Nanobody design against a Clostridiaceae TetR-type protein

The target was an HTH tetR-type domain-containing protein from Clostridiaceae.

Target sequence: MPKITEETKRERIDLILSHAFKVFSDKGYSNTSIDDIVKSSGVSKGGIYTYFKSKEEIFLAIAEERMTNRKRLIESFHSTMTSKEKLTAYIKWILNWVLDEKNMLQIKFTFEFWSVTSRNDTIKAFALERYNQASTDLCSLLKEGVKNGEFRSDLDVDSTCYIILSSTDAIGFYTGIMELKATDSIINNLLNMILNNICEVL

Starting nanobody, numbered sequentially like the target: QVQLVESGGGLVQVGGSLRLSCVVSGSKFRLKRVGWYRQAPGKRREMVADIRAVGLTDYAGSVKGRFTISRDNAKKTSYLQMNNVKPEDTGVYYCRLSFGREYWGQGTQVTVSS

Predicted complex (target, then binder):
Amino acid sequence: MPKITEETKRERIDLILSHAFKVFSDKGYSNTSIDDIVKSSGVSKGGIYTYFKSKEEIFLAIAEERMTNRKRLIESFHSTMTSKEKLTAYIKWILNWVLDEKNMLQIKFTFEFWSVTSRNDTIKAFALERYNQASTDLCSLLKEGVKNGEFRSDLDVDSTCYIILSSTDAIGFYTGIMELKATDSIINNLLNMILNNICEVL
Amino acid sequence: QVQLVESGGGLVQVGGSLRLSCVVSGSKFRLKRVGWYRQAPGKRREMVADIRAVGLTDYAGSVKGRFTISRDNAKKTSYLQMNNVKPEDTGVYYCRLSFGREYWGQGTQVTVSS
């Protein structure tokens, strides 16, 4: 078949992104050229430019497709779960993910994505959009818990959301980037610190 | 601030055609994914069609072959071409724009009459 089918196009794009992901994670954004992606993927420079106008577009496509998506987790929660159960599942899922050695390359990419925001306004704008979605989703979960009486009525939801998001990310930085070993109990200890602070005593 | 405005809804006869438009302001449209969703009365909002920044498309099984999603990056606009419409296509159609964060339009009503 001489014309490109939707499936063939999808396979070509996935090939480009999988190889670019590895190169960006290994060399960093600034040190990666289109030629590095050509060499890794076997796709010609022209073949890459059929789908992506720049290195920046490739990097952002990887961020959208391959970085963790906490929204899908929150959307998967059953209506029968309590807010405490949802928050526990949320924190456990994120920490199990960042502590799993299989995800080390994705952790490196994630911190590269964040570090690039200091020098690239377009990437910064997309990083902030990702944070705003994660923050909105988690804040809604916390507000539900306050409304239904599971979480204390005076909870500062915005501050708590900021702390939860930043704490889980920082654990990923310590373990994945700095290669500091987390203790076996770190997930339960963080959960207890958070839940003891936010839940109603009774 | 990002705004999405849907248009082109209205009354259409069974088997007919209609083209919906979603005009986007205040974003980097070219780099974002666009989705079309619909909600019938008493039902949850469901995905109809999706188009990625790179132009890859996905469709709900119920509309595959009948609907076509497209985008015009210069006009910051997505289109949903609805052909051979059926009564079950009746509902409010929403445009969704996303990259990490999602934005929604206010919707446009489509009513399929016999």

Every structure and binding effect described here was predicted by computer, not measured.

1. The first candidate carried G100E in the nanobody's CDR3. The starting design, which served as the template, had no reliable pose, so Gly100 had no known partners. With Glu installed, the nanobody was predicted to be an inferior binder. It still lacked a dependable pose, leaving no contacts to explain the loss.

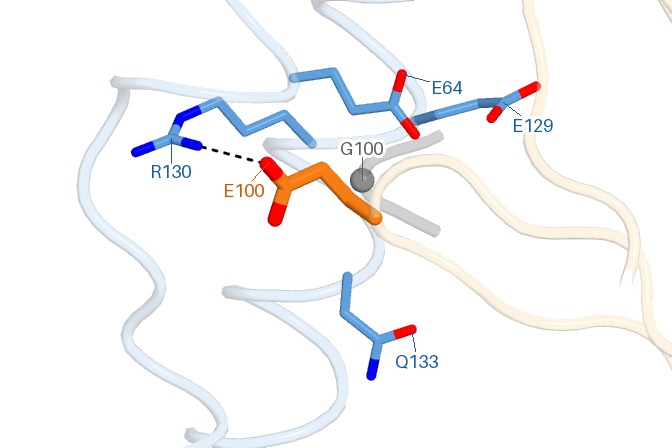
G100E near target Glu64, Glu129, Arg130 and Gln133, with the old side chain gray, the new one orange and target residues blue. Each close-up shows one of several predicted models, with close polar atoms joined by dashes; the description keeps to bonds found in a majority of the models.

2. R101H changed the next CDR3 residue, whose contacts were equally uncertain. The candidate showed a predicted gain in affinity and became the template. A credible pose emerged, with His101 resting against target Glu129 and hydrogen bonding to Gln133. The compact polar ring may have helped the loop settle on that helix.

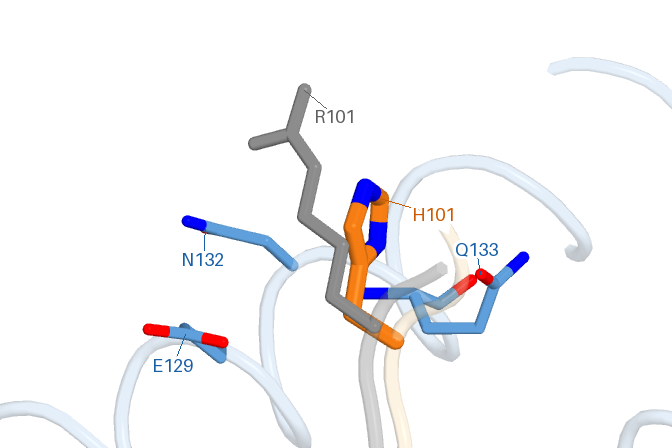
R101H with target Glu129, Asn132 and Gln133.

3. R30I replaced a CDR1 arginine that formed a salt bridge with target Glu57 and lay against the similarly charged Lys53. The modelled interaction was strongly disfavoured. The complex lost its well-defined pose, suggesting that the salt bridge was worth much more than any relief from repulsion by Lys53.

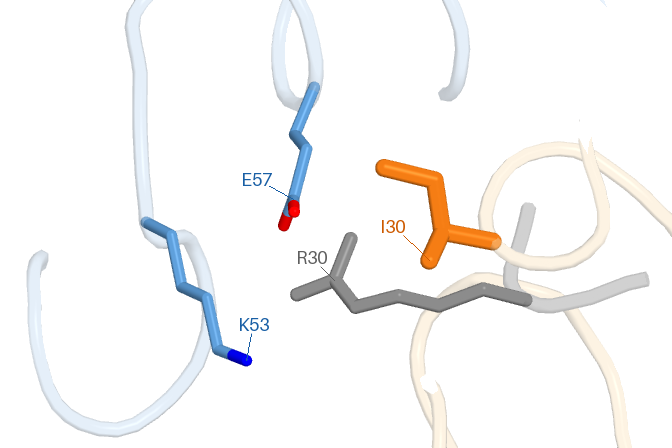
R30I with target Lys53 and Glu57.

4. V54Y enlarged a CDR2 residue that touched target Ile13 and Phe52. The replacement was estimated to boost binding and joined the template. Tyr54 kept both contacts, reached target Tyr51 and Ala61, and hydrogen bonded to Glu65. Its ring probably covered more of this largely nonpolar patch while placing a hydroxyl at the acidic edge.

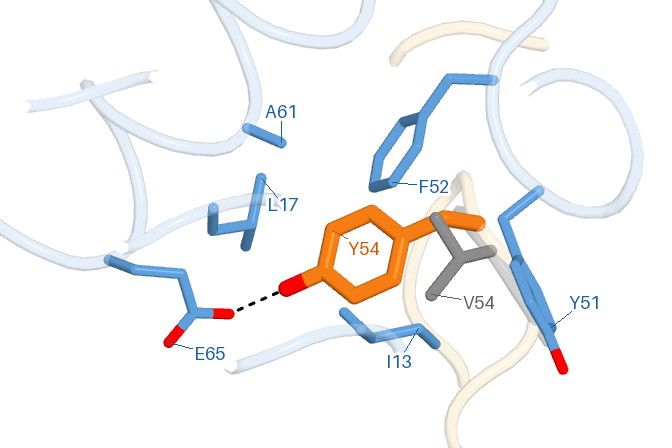
V54Y with target Ile13, Tyr51, Phe52, Ala61 and Glu65.

5. S98T added a methyl group to a CDR3 serine that only grazed target Glu64. The predicted result was a roughly equivalent binder, and Ser stayed. Thr98 made the same marginal contact. Nanobody Tyr54 lost touch with target Tyr51, and nanobody Glu102 lost its salt bridge to target Lys71, apparently at little net cost.

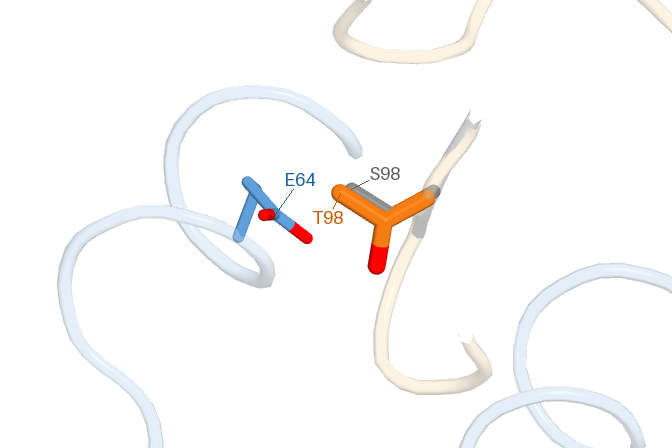
S98T with target Glu64.

6. L31N altered a CDR1 leucine nestled against target Glu57 and Phe126. Computed affinity fell relative to the template. Asn31 merely brushed target Thr122, and the contact between nanobody Tyr54 and target Tyr51 was again missing. A polar amide was probably a poor substitute for leucine's nonpolar bulk beside an aromatic ring.

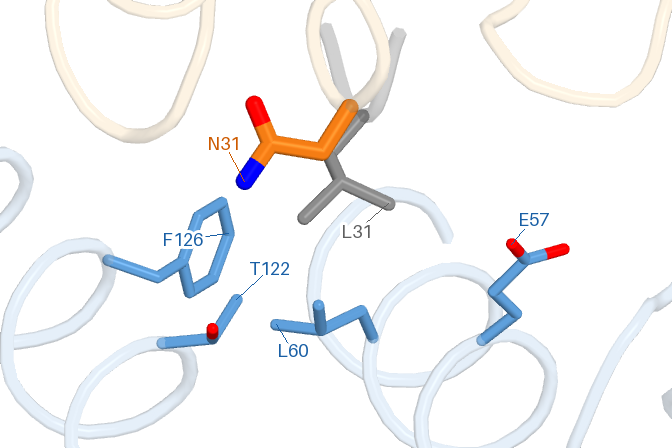
L31N with target Glu57, Leu60, Thr122 and Phe126.

7. R33M removed the charge from a CDR1 residue that leaned on target Glu64 and formed a salt bridge with it. Interaction with the target was predicted to be disfavoured. Met33 found no lasting partner, and nanobody Tyr54 slipped off target Tyr51. The lost charge pair was the likelier cause, since the Tyr51 contact had also vanished harmlessly with S98T.

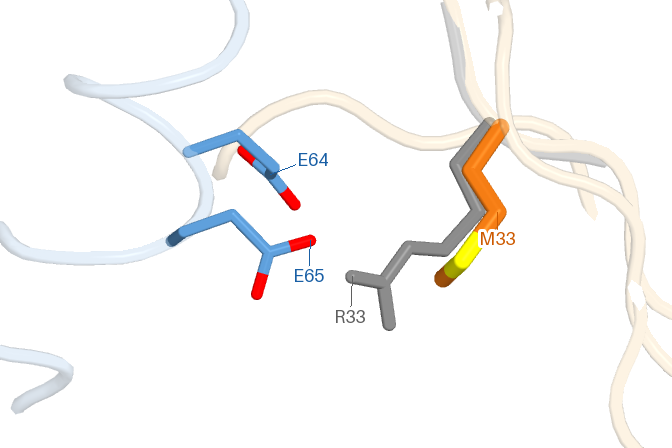
R33M with target Glu64 and Glu65.

8. T57K changed a CDR2 threonine that hydrogen bonded to target Glu6 and Arg10 through its backbone, and to Glu6 through its side chain. Estimated binding was essentially unchanged, so Thr remained. Lys57 kept the backbone bonds and lay along Glu6 without forming a salt bridge, while nanobody Tyr54 again left target Tyr51. The backbone seemed to do most of the work at position 57.

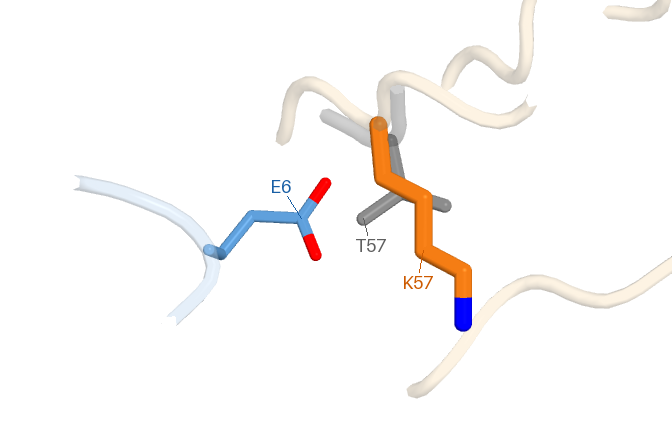
T57K with target Glu6.

9. This candidate combined T57L with H101R, which restored the original arginine. Thr57 had hydrogen bonded to target Glu6 and Arg10, while His101 had touched Glu129 and Gln133 and hydrogen bonded to the latter. With both installed, the nanobody was a superior binder in the model and became the template. Leu57 retained the backbone bonds and rested on Glu6. Arg101 gave up the hydrogen bond but stretched across Glu129, Asn132 and Gln133. Neither replacement could be credited alone, and histidine's earlier advantage may have depended on the surrounding sequence.

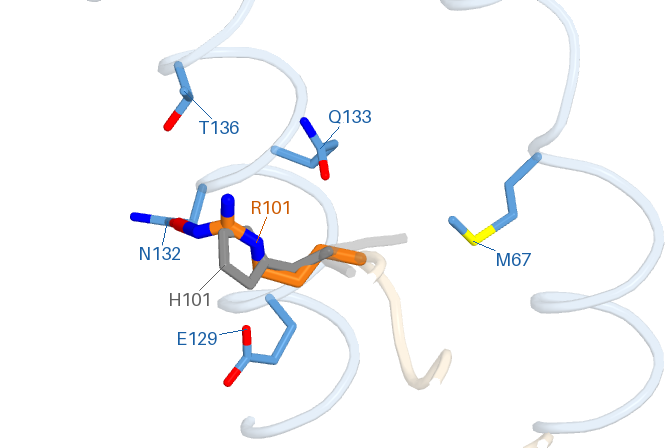
H101R with target Met67, Glu129, Asn132, Gln133 and Thr136.

10. Y54I replaced the CDR2 tyrosine that contacted target Ile13, Tyr51, Phe52 and Ala61 and hydrogen bonded to Glu65. The candidate showed a large predicted loss in affinity. No trustworthy pose remained. Isoleucine lacks both the flat ring and the hydroxyl, so nonpolar character alone appeared insufficient.

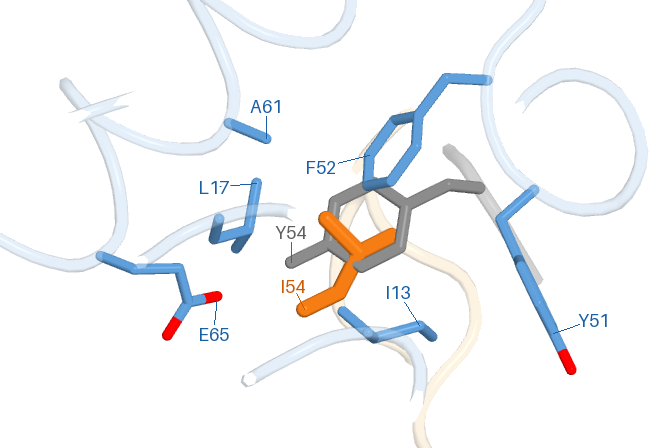
Y54I with target Ile13, Tyr51, Phe52, Ala61 and Glu65.

11. K32S shortened a CDR1 lysine that had no persistent contact with the target. The modelled interaction was favoured, and this candidate became the template. Ser32 made no lasting contact either, and nanobody Lys28 lost a hydrogen bond to target Thr122. The contacts did not explain the gain, though an effect on loop shape was possible.

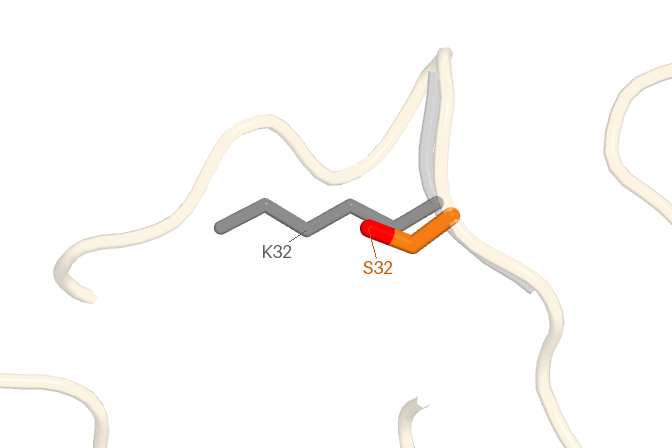
K32S, with no target residue close enough to be drawn.

12. S98N and G100Q were made together in CDR3. In this template, both old residues hydrogen bonded to target Glu64, Ser98 through its side chain and Gly100 through its backbone. The pair was estimated to diminish binding sharply. The pose became unreliable. Larger side chains may have disturbed the loop's approach to Glu64, but this candidate could not separate their effects.

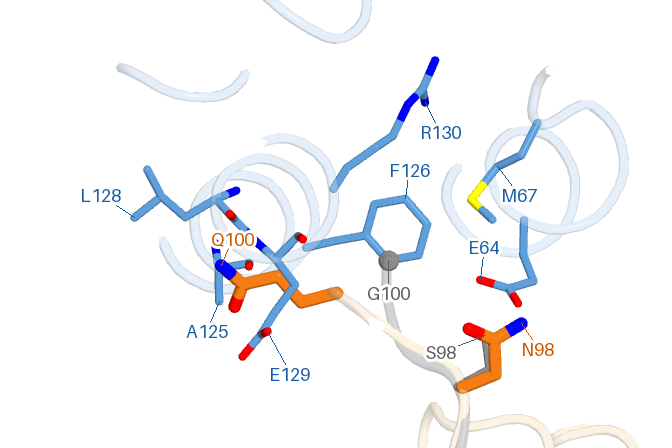
S98N and G100Q laid onto the template's pose, with target Glu64, Met67, Phe126, Glu129 and Arg130.

13. R101T shortened the CDR3 arginine lying across target Glu129 and Gln133. The candidate was predicted to be an inferior binder. Thr101 kept both contacts and added a hydrogen bond to Gln133, but nanobody Tyr103 no longer rested on target Glu129. That hydrogen bond, which His101 had also made, was evidently not enough, and a larger residue may have supported the loop better.

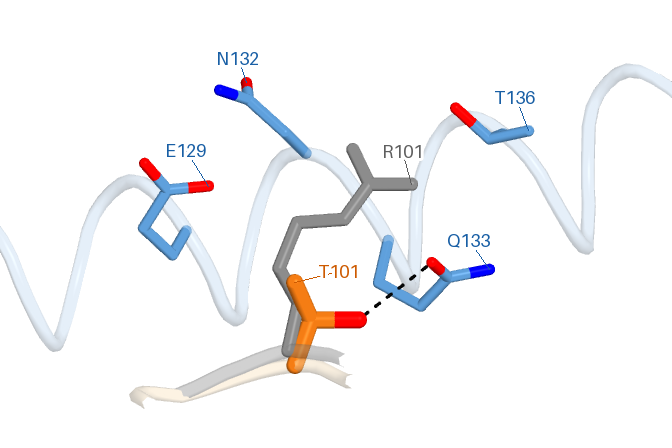
R101T with target Glu129, Asn132, Gln133 and Thr136.

14. Y54D put an acid in place of the tyrosine spanning the target's Ile13, Tyr51, Phe52, Ala61 and Glu65. Computed affinity dropped below the template's. Asp54 reached only Ile13 and Phe52, probably covering the patch poorly. Elsewhere, nanobody Arg33 gained a salt bridge to target Glu65, which nanobody Arg52 now touched too. However, nanobody Asp58 lost its salt bridge to target Arg10, and nanobody Glu102 approached the like-charged target Glu75.

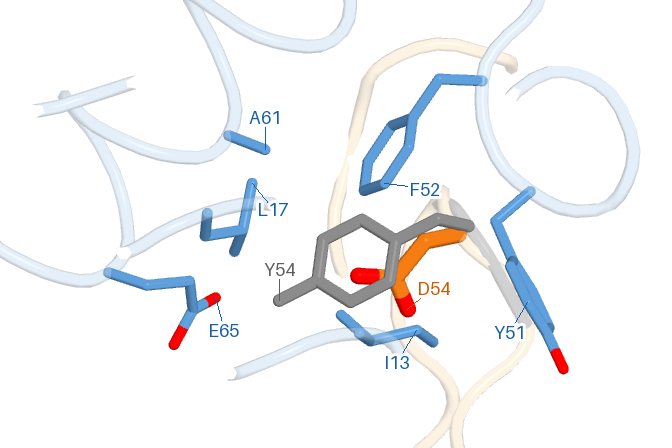
Y54D with target Ile13, Tyr51, Phe52, Ala61 and Glu65.

15. G100Q was tried alone, replacing the glycine whose backbone bonded to target Glu64. The predicted interaction was strongly disfavoured. Gln100 hydrogen bonded to target Glu64 and Arg130 and pressed against Phe126, Glu129 and Arg130. Yet the backbone bond disappeared, as did nanobody Ser98's bond to Glu64 and nanobody Lys28's contact with target Thr122. Together with G100E, this suggested that the loop needed glycine's small size or flexibility. G100Q could also have accounted for candidate 12's loss by itself.

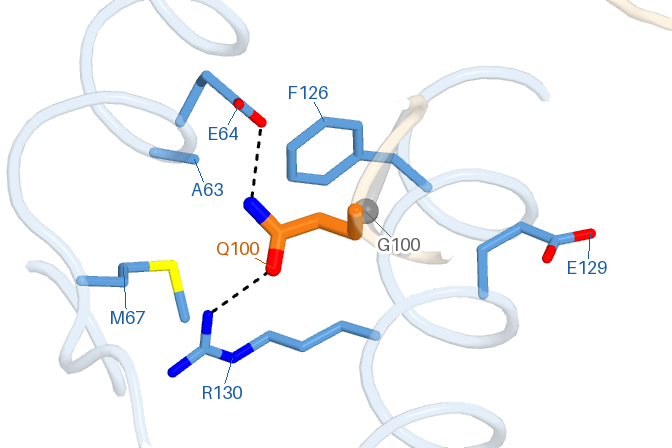
G100Q with target Glu64, Phe126, Glu129 and Arg130.

16. L56I moved the branch point of a CDR2 side chain that sat against target Lys9, Arg10 and Ile13. The replacement was estimated to diminish binding. Ile56 touched the same residues, so the contacts offered no explanation. Branching closer to the backbone may have fitted less comfortably.

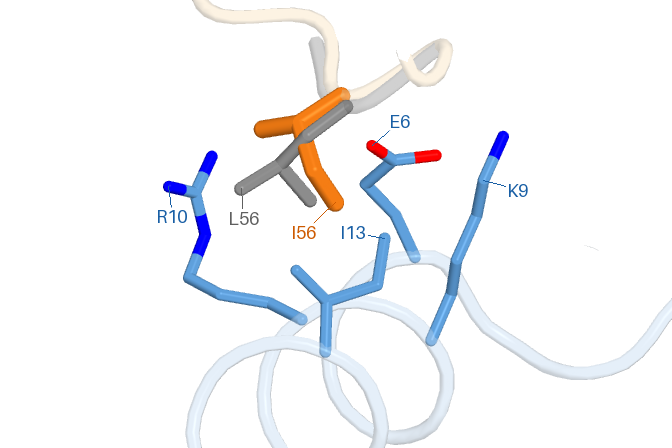
L56I with target Glu6, Lys9, Arg10 and Ile13.

17. Y54L exchanged the tyrosine on the target's Ile13, Tyr51, Phe52, Ala61 and Glu65 for leucine. The model indicated a far inferior binder. As with isoleucine, no dependable pose survived, again pointing to the ring, the hydroxyl or both. Why aspartate cost less than these nonpolar residues remained unclear, although the rearranged salt bridges may have compensated.

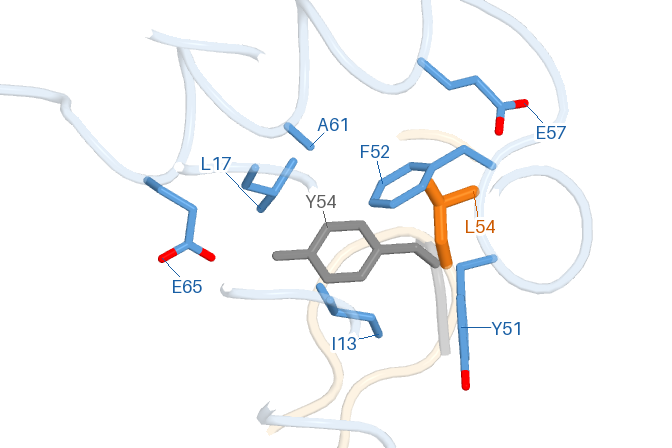
Y54L with target Ile13, Tyr51, Phe52, Ala61 and Glu65.

The best design was candidate 11, which differed from the start by K32S, V54Y and T57L. It was predicted to bind far better than the starting nanobody, with moderate confidence in its interface.

Final sequence: QVQLVESGGGLVQVGGSLRLSCVVSGSKFRLSRVGWYRQAPGKRREMVADIRAYGLLDYAGSVKGRFTISRDNAKKTSYLQMNNVKPEDTGVYYCRLSFGREYWGQGTQVTVSS

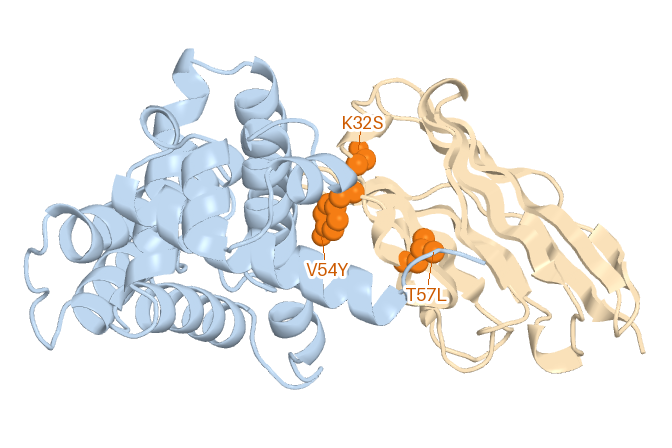
The final complex, with the target pale blue, the nanobody pale orange and side chains that differ from the start as orange spheres.

In CDR2, the predictions favoured Tyr54 on the target's Ile13, Tyr51, Phe52 and Ala61 patch, with its hydroxyl reaching Glu65. Leu56 suited the neighbouring target helix, where backbone bonds from nanobody positions 55 and 57 held Glu6, Lys9 and Arg10. The side chain at 57 was more forgiving. Nanobody Arg52 and Asp58 paired with target Glu65 and Arg10 but were never varied.

In CDR1, the predictions favoured Arg30 opposite target Glu57, nonpolar Leu31 beside it, and serine over lysine at 32. Arg33 was also preferred to methionine, although its salt bridge to target Glu64 was not evident in the final model.

In CDR3, they favoured Ser98 and Gly100 against target Glu64, and a sizeable polar residue at 101, ultimately arginine, along target Glu129 and Gln133. The unvaried nanobody residues Phe99, Glu102 and Tyr103 met target Ala125 and Phe126, Lys71, and Glu129, respectively.

The predictions argued against removing the CDR1 arginines, putting Asn at 31, Ile at 56 or Thr at 101, replacing Tyr54 with an aliphatic or acidic residue, and adding bulk at 100, even where it created new contacts.